# Designing a nanobody against a Flavobacterium nucleotidyl transferase domain protein

The target is a polymerase nucleotidyl transferase domain-containing protein from Flavobacterium.

Target sequence: MEVNIINEIKTIAERYCDHSFFVFGSYITNGKTYGDIDILIIYKTIDHIEQIRRDFQKINSYEIFHLMFLSYEEEEEIKFIKKVEAVDISGNWQL

Starting nanobody, numbered sequentially along the chain: QVQLQESGGGLVQAGGSLRLSCAASGNISADDYIGWYRQAPGKEREFVAAIFPRGRTAYADSVKGRFTISRDNAKNTVYLQMNSLKPEDTAVYYCASGVKRYWGQGTQVTVSS

Computed backbone of the complex, before any changes:
């Protein structure tokens, strides 16, 4: 993964400190990717979701982002982070 | 913005099978999941299975290997195939979607011994 793309994602994540941003999928497992980056966002405020989508659309990159949103309650029920071994890139997740 | 309608519940003997359907109307966001939850009398609602837009699935441990979630995008419908049913599976089954977590009305599944 290019350092610039990770920094772009972290910059977006800093705007939403009560949300947690993770990367998962083949991008994590294979290192270099096929152009698709899976991002999991654990959100606290539903009102921010559309703004987050717009922020990712503004990244000047050939990468395709696939955003997935779960509330904290949904993550507690589904436990998706563990199932896909998602990597916290925001530093906001409380274990 | 999304309307969900469950069907396919009923009474079945233990060891039997049922297939639940969740028909969605409206546009489901490309980043939304559709899932099944269930609630038995006197118990909290619990997660059963989910299918995510790119086909990744998740299952509760209690149903893994017996239940299969699938999606027919042409029909905008999600299915829950329930095999090897046990009396413990008796519950009202709800489908739910995405970010606001819209809920259907629920469909009763009753598994008799």
């Amino acid at each position: 993964m290019e350092v610039n793309i990770i920094n772009e994602i972290k910059t977006i994540a800093e705007r939403y400190c009560d949300h947690s941003f993770f990367v998962f999928g083949s991008y994590i497992t294979n290192g270099k990717t096929y152009g698709d980056i899976d991002i999991l966002i654990i959100y606290k405020t539903i009102d921010h979701i559309e703004q987050i989508r717009r922020d990712f659309q503004k990244i000047n990159s050939y990468e395709i982002f696939h955003l997935m949103f779960l509330s904290y309650e949904e993550e507690e029920e589904i436990k998706f982070i563990k199932k896909v071994e998602a990597v916290d890139i925001s530093g906001n997740w409380q274990l | 913005q999304v309307q969900l309608q469950e069907s396919g519940g009923g009474l079945v003997q233990a060891g039997g099978s049922l297939r639940l359907s969740c028909a969605a109307s409206g546009n489901i966001s490309a980043d939304d999941y559709i899932g099944w939850y269930r609630q038995a009398p006197g118990k909290e609602r619990e997660f059963v299975a989910a299918i995510f837009p790119r086909g990744r699935t998740a299952y509760a441990d209690s149903v893994k290997g017996r239940f299969t979630i699938s999606r027919d995008n042409a029909k905008n419908t999600v299915y829950l195939q329930m095999n090897s049913l046990k009396p413990e599976d008796t519950a009202v089954y709800y489908c739910a979607s995405g970010v606001k977590r819209y809920w259907g009305q629920g469909t009763q599944v009753t598994v008799s011994s």

All structures and outcomes here are computed predictions, and none has been tested experimentally.

## CDR1 and CDR2 against the target's helix and strands

The first variant puts Y33T and R56I into the starting nanobody, which is the incumbent, or best design so far. Y33, in CDR1, lies against target L70, E74 and I78 and hydrogen-bonds to E74. R56, in CDR2, rests on target F24, F80 and V84. The variant ranks far lower, and no reliable binding pose emerges. Either mutation could be responsible, so both are set aside.

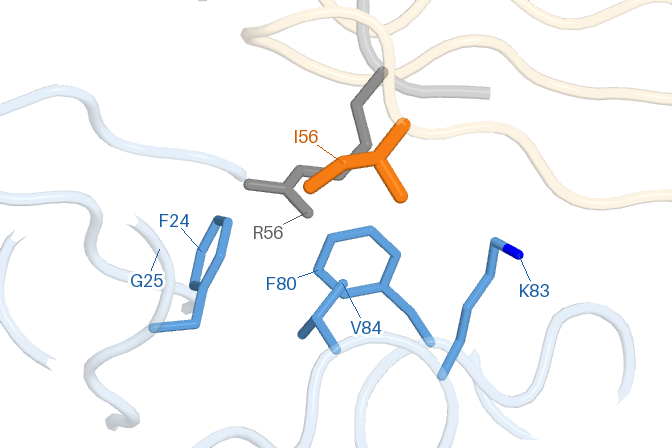
R56I near target F24, F80, K83 and V84, with the old side chain in gray, the new one in orange and target residues in blue. Throughout, dashed lines are the polar contacts of just the one model drawn; the description keeps to bonds found in a majority of the models.

Y33S is next, paired with R54I. Besides shortening the tyrosine, this replaces a CDR2 arginine that forms salt bridges with target D36 and D38 and leans on H66. The pair is predicted to be strongly deleterious, again without a dependable pose. Suspicion falls on position 33, though the loss of charge at 54 could also matter.

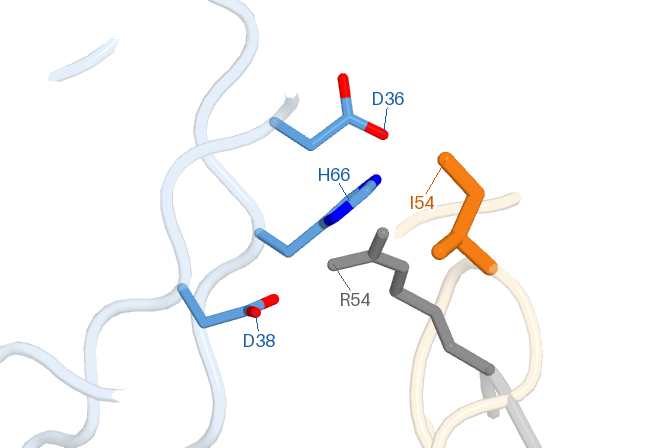
R54I beside target D36, D38 and H66.

Y33L and F52I exchange two aromatic rings for aliphatic side chains. F52, in CDR2, sits against target M68, I78 and F80, sharing I78 with Y33. This variant also ranks far lower and cannot be placed with confidence. Hydrophobicity alone seems insufficient for this surface, where ring shape or the tyrosine hydroxyl may be needed.

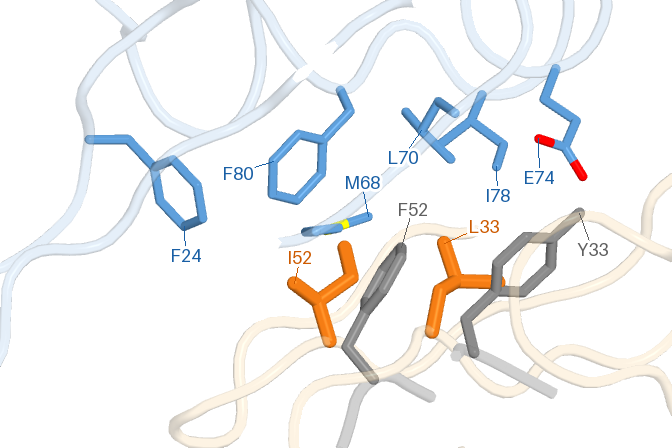
Y33L and F52I among target M68, L70, E74, I78 and F80.

R56I returns with A30S. A30, in CDR1, has no lasting contact with the target, while R56 covers the nonpolar group of target F24, F80 and V84. The variant ranks higher and becomes the incumbent, carrying both mutations forward.

I56 retains target F80 and V84, and S30 stays out of contact. Isoleucine plausibly suits this greasy patch better than a charged side chain, although A30S may contribute. The gain comes even though nanobody S29 and D31 lose their bonds to target R53, and D31 leaves target F69. In hindsight, Y33T is the likelier problem in the first variant.

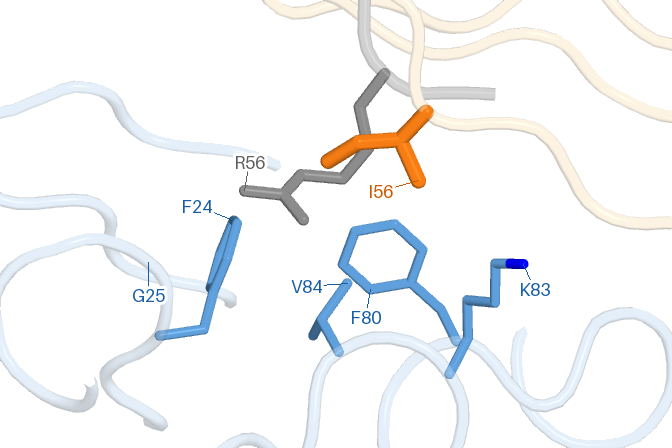
R56I facing target F24, F80, K83 and V84.

## The CDR2 loop

P53F and I56L alter the loop on both sides of R54. Nanobody P53 touches target M68, and I56 touches target F80 and V84. The combination is predicted to be deleterious. F53 meets target H66 in place of M68, while L56 keeps only F80. R54 regains its salt bridge to target D36, but this apparently cannot offset the lost nonpolar contacts or the removal of a proline that may shape the loop.

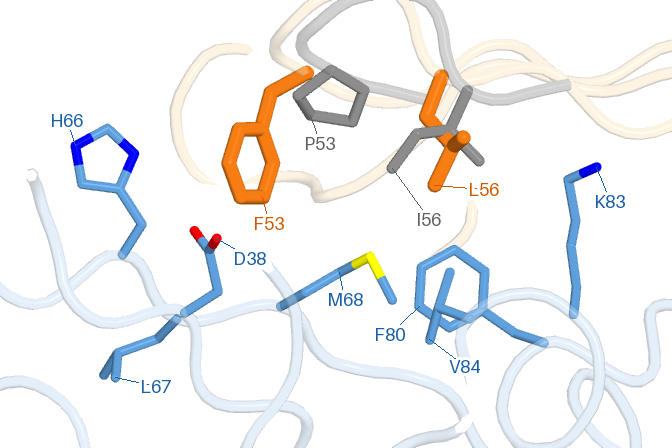
I56L and P53F with target H66, M68, F80 and V84.

F52Y and P53H add polar groups to neighbors that both contact target M68, with F52 also reaching I78 and F80. The result ranks lower. Y52 trades target I78 and F80 for F24, and H53 only grazes target H66. Nanobody Y33 gains target M68 but no longer lies against E74, and R54 again pairs with target D36. The added polarity may unsettle the fit against this hydrophobic surface.

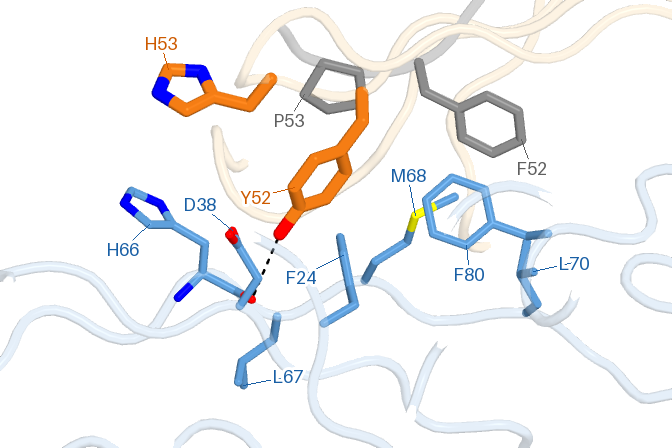
F52Y and P53H near target F24, H66, M68 and F80.

## CDR3 and the loops beside it

F52W enlarges the ring facing target M68, I78 and F80. It comes with R101Y, which replaces a CDR3 arginine that rests on target E74 and forms salt bridges with E73 and E77. The variant ranks below the incumbent. W52 keeps the same partners, and D31 recovers its salt bridge to target R53. Y101 still touches target E74 but cannot pair charges with the acidic helix, which is a likely cost.

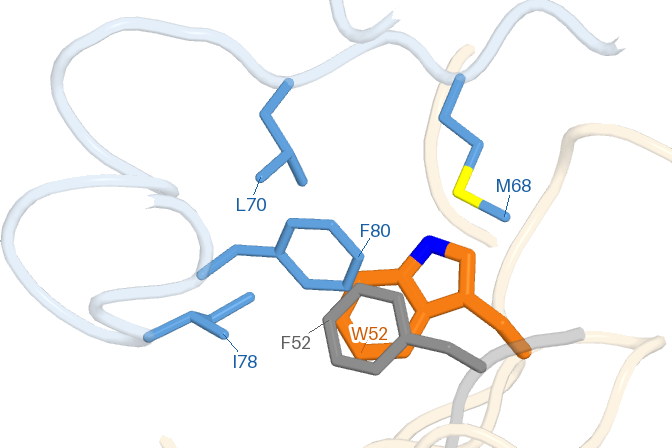
F52W against target M68, L70, I78 and F80.

The following variant combines Y33R and V99L. Y33 spans target L70, E74 and I78, and V99, in CDR3, contacts target I49 and F69. These mutations are predicted to be deleterious, although the new contacts look attractive. R33 forms a salt bridge with target E74, hydrogen-bonds to the F69 backbone and keeps L70. L99 adds target Y43, and D31 pairs with target R53. However, position 33 loses target I78, suggesting that polar bonds do not replace the ring's packing.

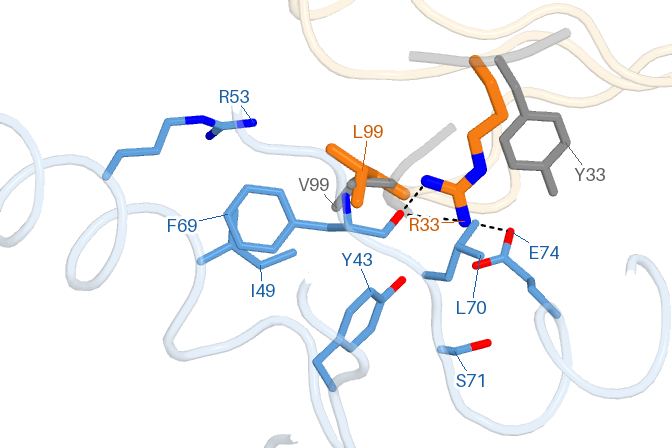
V99L and Y33R with target Y43, I49, F69, L70 and E74.

R54Y and R101Y together replace the arginines that pair with target D38 on one side and target E73 and E77 on the other. The ranking falls sharply. Y54 rests on target H66 and Y101 on target E74, with no salt bridge from either. The drop exceeds that of the earlier R101Y variant, perhaps because two acidic sites now go unpaired or because tyrosine fits poorly at 54.

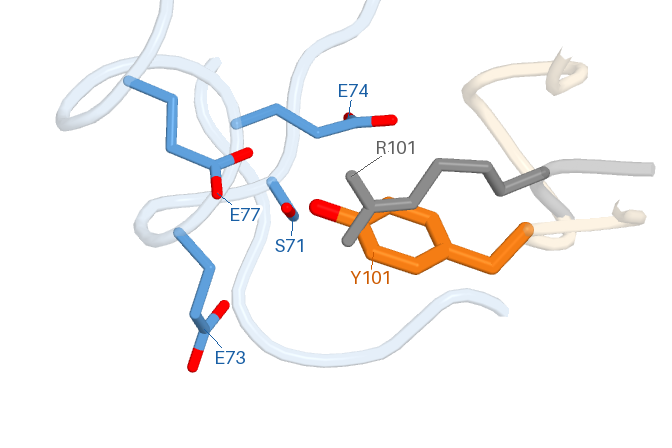
R101Y beside target S71, E73, E74 and E77.

T57D accompanies V99L in the next variant. T57, in CDR2, hydrogen-bonds through its backbone to target K83, and V99 lies against target I49 and F69. The pair is predicted to be neutral, so the incumbent stays. D57 keeps the backbone bond and adds a salt bridge to target K83, while L99 holds I49 but loses F69. The effects may cancel, or both may be small.

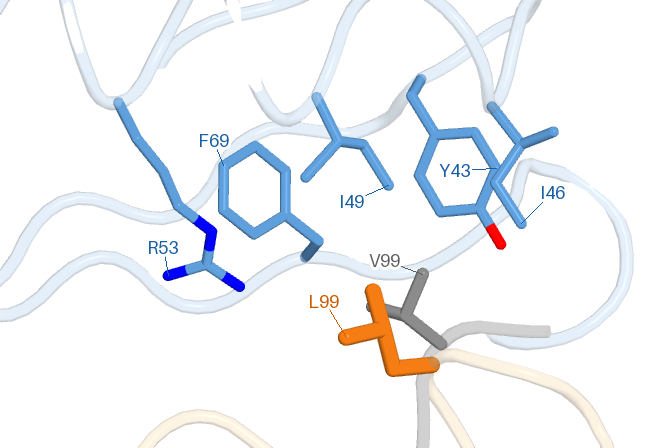
V99L near target Y43, I46, I49 and F69.

Y33R now appears with K100L. Y33 has its contacts with target L70, E74 and I78, and K100, in CDR3, touches target I46. This variant ranks lower. R33 again bonds to target E74 and the F69 backbone, but lies against neither L70 nor I78. L100 makes no persistent contact, so a more hydrophobic residue does not guarantee better packing. Both arginine variants at 33 retain a pose, yet neither matches the incumbent.

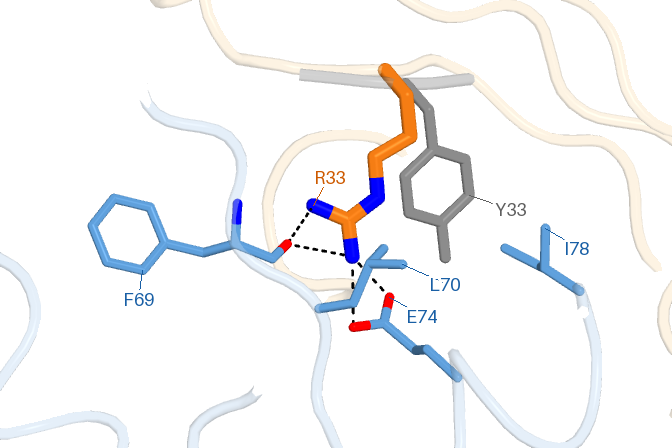
Y33R facing target F69, L70, E74 and I78.

## The edges of the interface

D31Q and R54S each remove a charge. In the incumbent, D31 of CDR1 touches target L67, and R54 pairs with target D38. The ranking is essentially unchanged, and the mutations are not kept. Q31 only brushes target R53, L67 and M68, and S54 has no stable partner. The D38 salt bridge therefore looks dispensable, at least alongside D31Q, and its loss alone is unlikely to explain the large drops with R54I and R54Y.

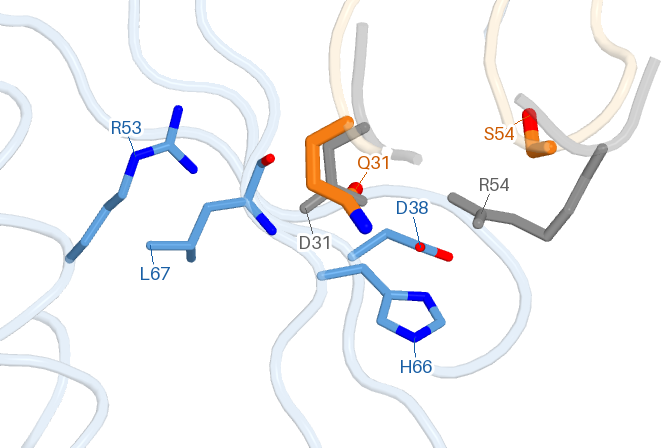
D31Q and R54S with target D38, R53, H66 and L67.

P53W replaces the proline against target M68, while R101K keeps a positive charge at the position engaging target E73, E74 and E77. Together they are predicted to be deleterious. W53 turns to target D38 and H66, and K101 makes no lasting contact, although D31 pairs with target R53. Arginine's reach and broad guanidinium group may matter beyond its charge, but the proline mutation could equally explain the decline.

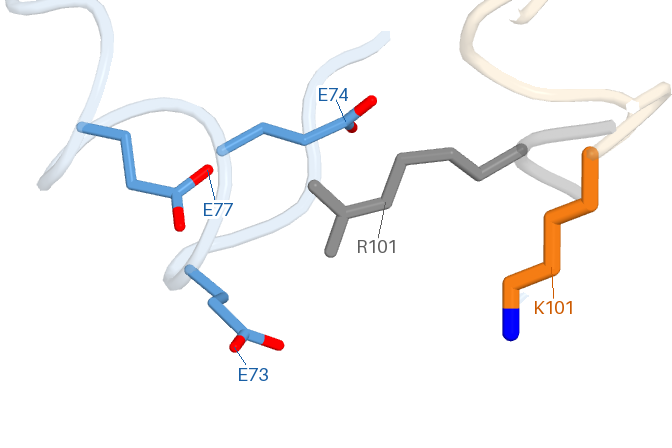
R101K opposite target E73, E74 and E77.

D32S and A58V change residues with little hold on the target. D32, in CDR1, has no regular partner, and A58, in CDR2, just reaches target I78. The variant is predicted to be beneficial and takes over as incumbent with both mutations.

V58 now nestles against target I78 and K83, probably filling space that alanine leaves open. S32 stays out of contact, but neighboring D31 gains a salt bridge to target R53, contact with F69 and a backbone-to-backbone hydrogen bond with F69. Removing the charge at 32 may help CDR1 settle against the strand, though the two mutations cannot be credited separately.

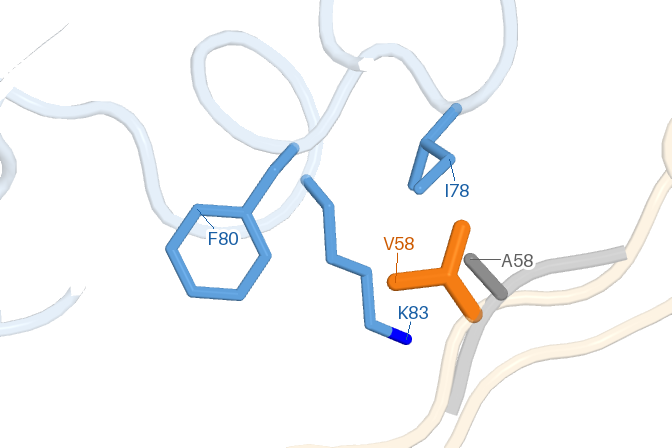
A58V beside target I78, F80 and K83.

## The hydrophobic patch around position 52

Y33H and F52R are tried in the new incumbent. Y33 still contacts target L70, E74 and I78, and F52 now covers target M68, L70, I78 and F80. The variant ranks far lower, with no trustworthy pose. Arginine would bring charge into a nonpolar patch, and histidine probably lacks the reach of tyrosine.

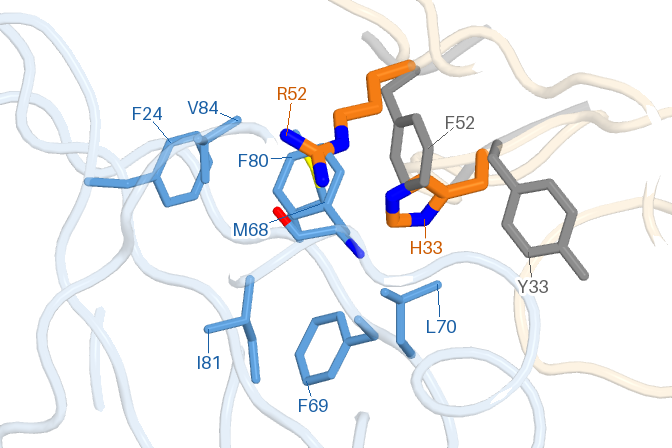
Y33H and F52R, overlaid on the incumbent's pose, near target M68, F69, L70 and F80.

F52Y adds a hydroxyl at the same patch, and R101N shortens the residue that now forms salt bridges with target E73, E74 and E77. The predicted effect is strongly deleterious. Y52 loses target I78, and N101 scarcely reaches E74. Nanobody Y37 and K100 also lose their packing with target E77 and I46, respectively. New contacts from R54 to target D36 and from I56 to target F24 seem too little to compensate.

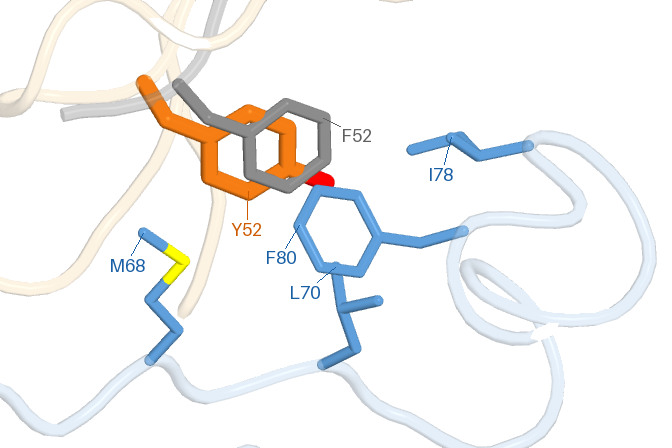
F52Y among target M68, L70, I78 and F80.

Another variant pairs R101N with F52L, again changing the residues that face the target's glutamates and hydrophobic patch. It too ranks far below the incumbent. L52 keeps only target M68 and F80, and N101 merely skims E74, while D31 gains target L67 and R54 gains target D36. The shared R101N may drive both large drops, so tyrosine and leucine cannot be judged on their own.

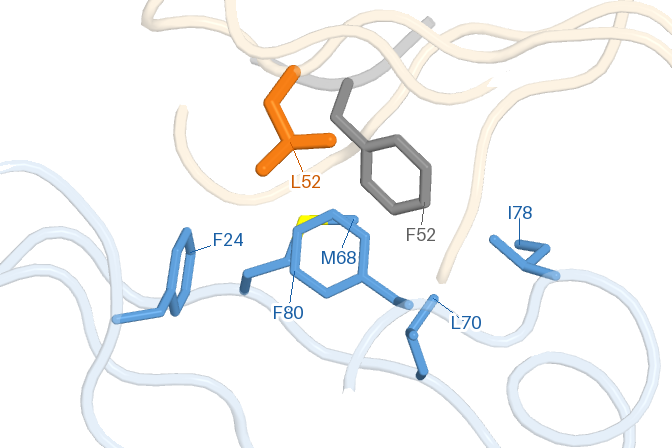
F52L with target M68, L70, I78 and F80.

F52M and G98P put a flexible chain against target M68, L70, I78 and F80, and a rigid residue at a CDR3 glycine that lightly touches target E74. The ranking drops steeply. M52 loses target L70, and P98 remains in marginal contact with E74. R54 gains target D36, but V58 leaves target K83 and R101 no longer lies against E74. Methionine may fill the patch less well than a ring, or proline may distort CDR3.

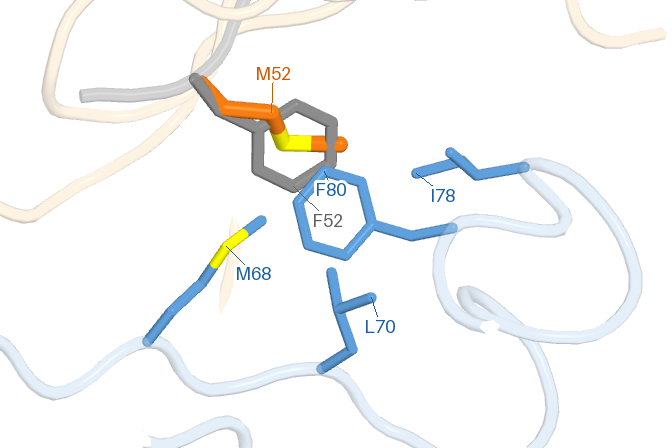
F52M against target M68, L70, I78 and F80.

## What the target wants

The best design carries A30S, D32S, R56I and A58V. It ranks far higher than the starting nanobody and has a confidently predicted interface.

Final sequence: QVQLQESGGGLVQAGGSLRLSCAASGNISSDSYIGWYRQAPGKEREFVAAIFPRGITVYADSVKGRFTISRDNAKNTVYLQMNSLKPEDTAVYYCASGVKRYWGQGTQVTVSS

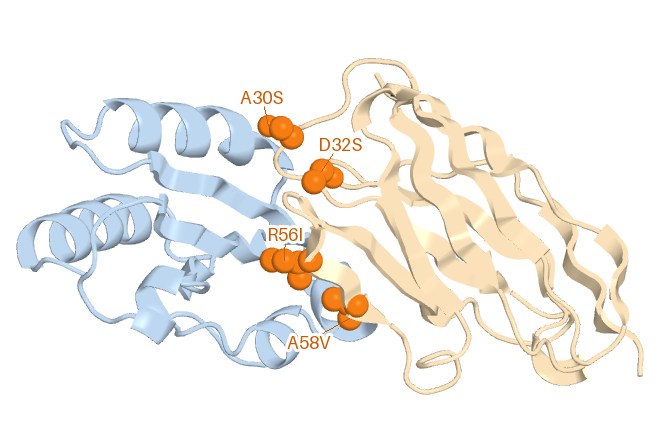
The final complex, with the target in pale blue, the nanobody in pale orange and side chains that differ from the start as orange spheres.

The predictions favor an aromatic center, with nanobody Y33 and F52 covering target M68, L70, I78 and F80, and Y33 hydrogen-bonding to target E74. Branched hydrophobic residues extend that center, with I56 on target F80 and V58 on target I78 and K83. The target's acidic helix face, E73, E74 and E77, is best met by arginine at 101, supported by framework Y37 and F47 at target E77.

Around the rim, the favored design uses S29 and D31 to engage target R53, D31 and V99 to contact target F69, and K100 to reach target I46. Positions 54, 57 and 99 appear to allow some change, and an extra salt bridge is no assurance of a higher rank.

The predictions argue against replacing Y33, F52 or R101, or putting large rings in place of P53, since every such variant ranks lower, although each also carries a second mutation. They favor keeping these residues and improving the fit beside them.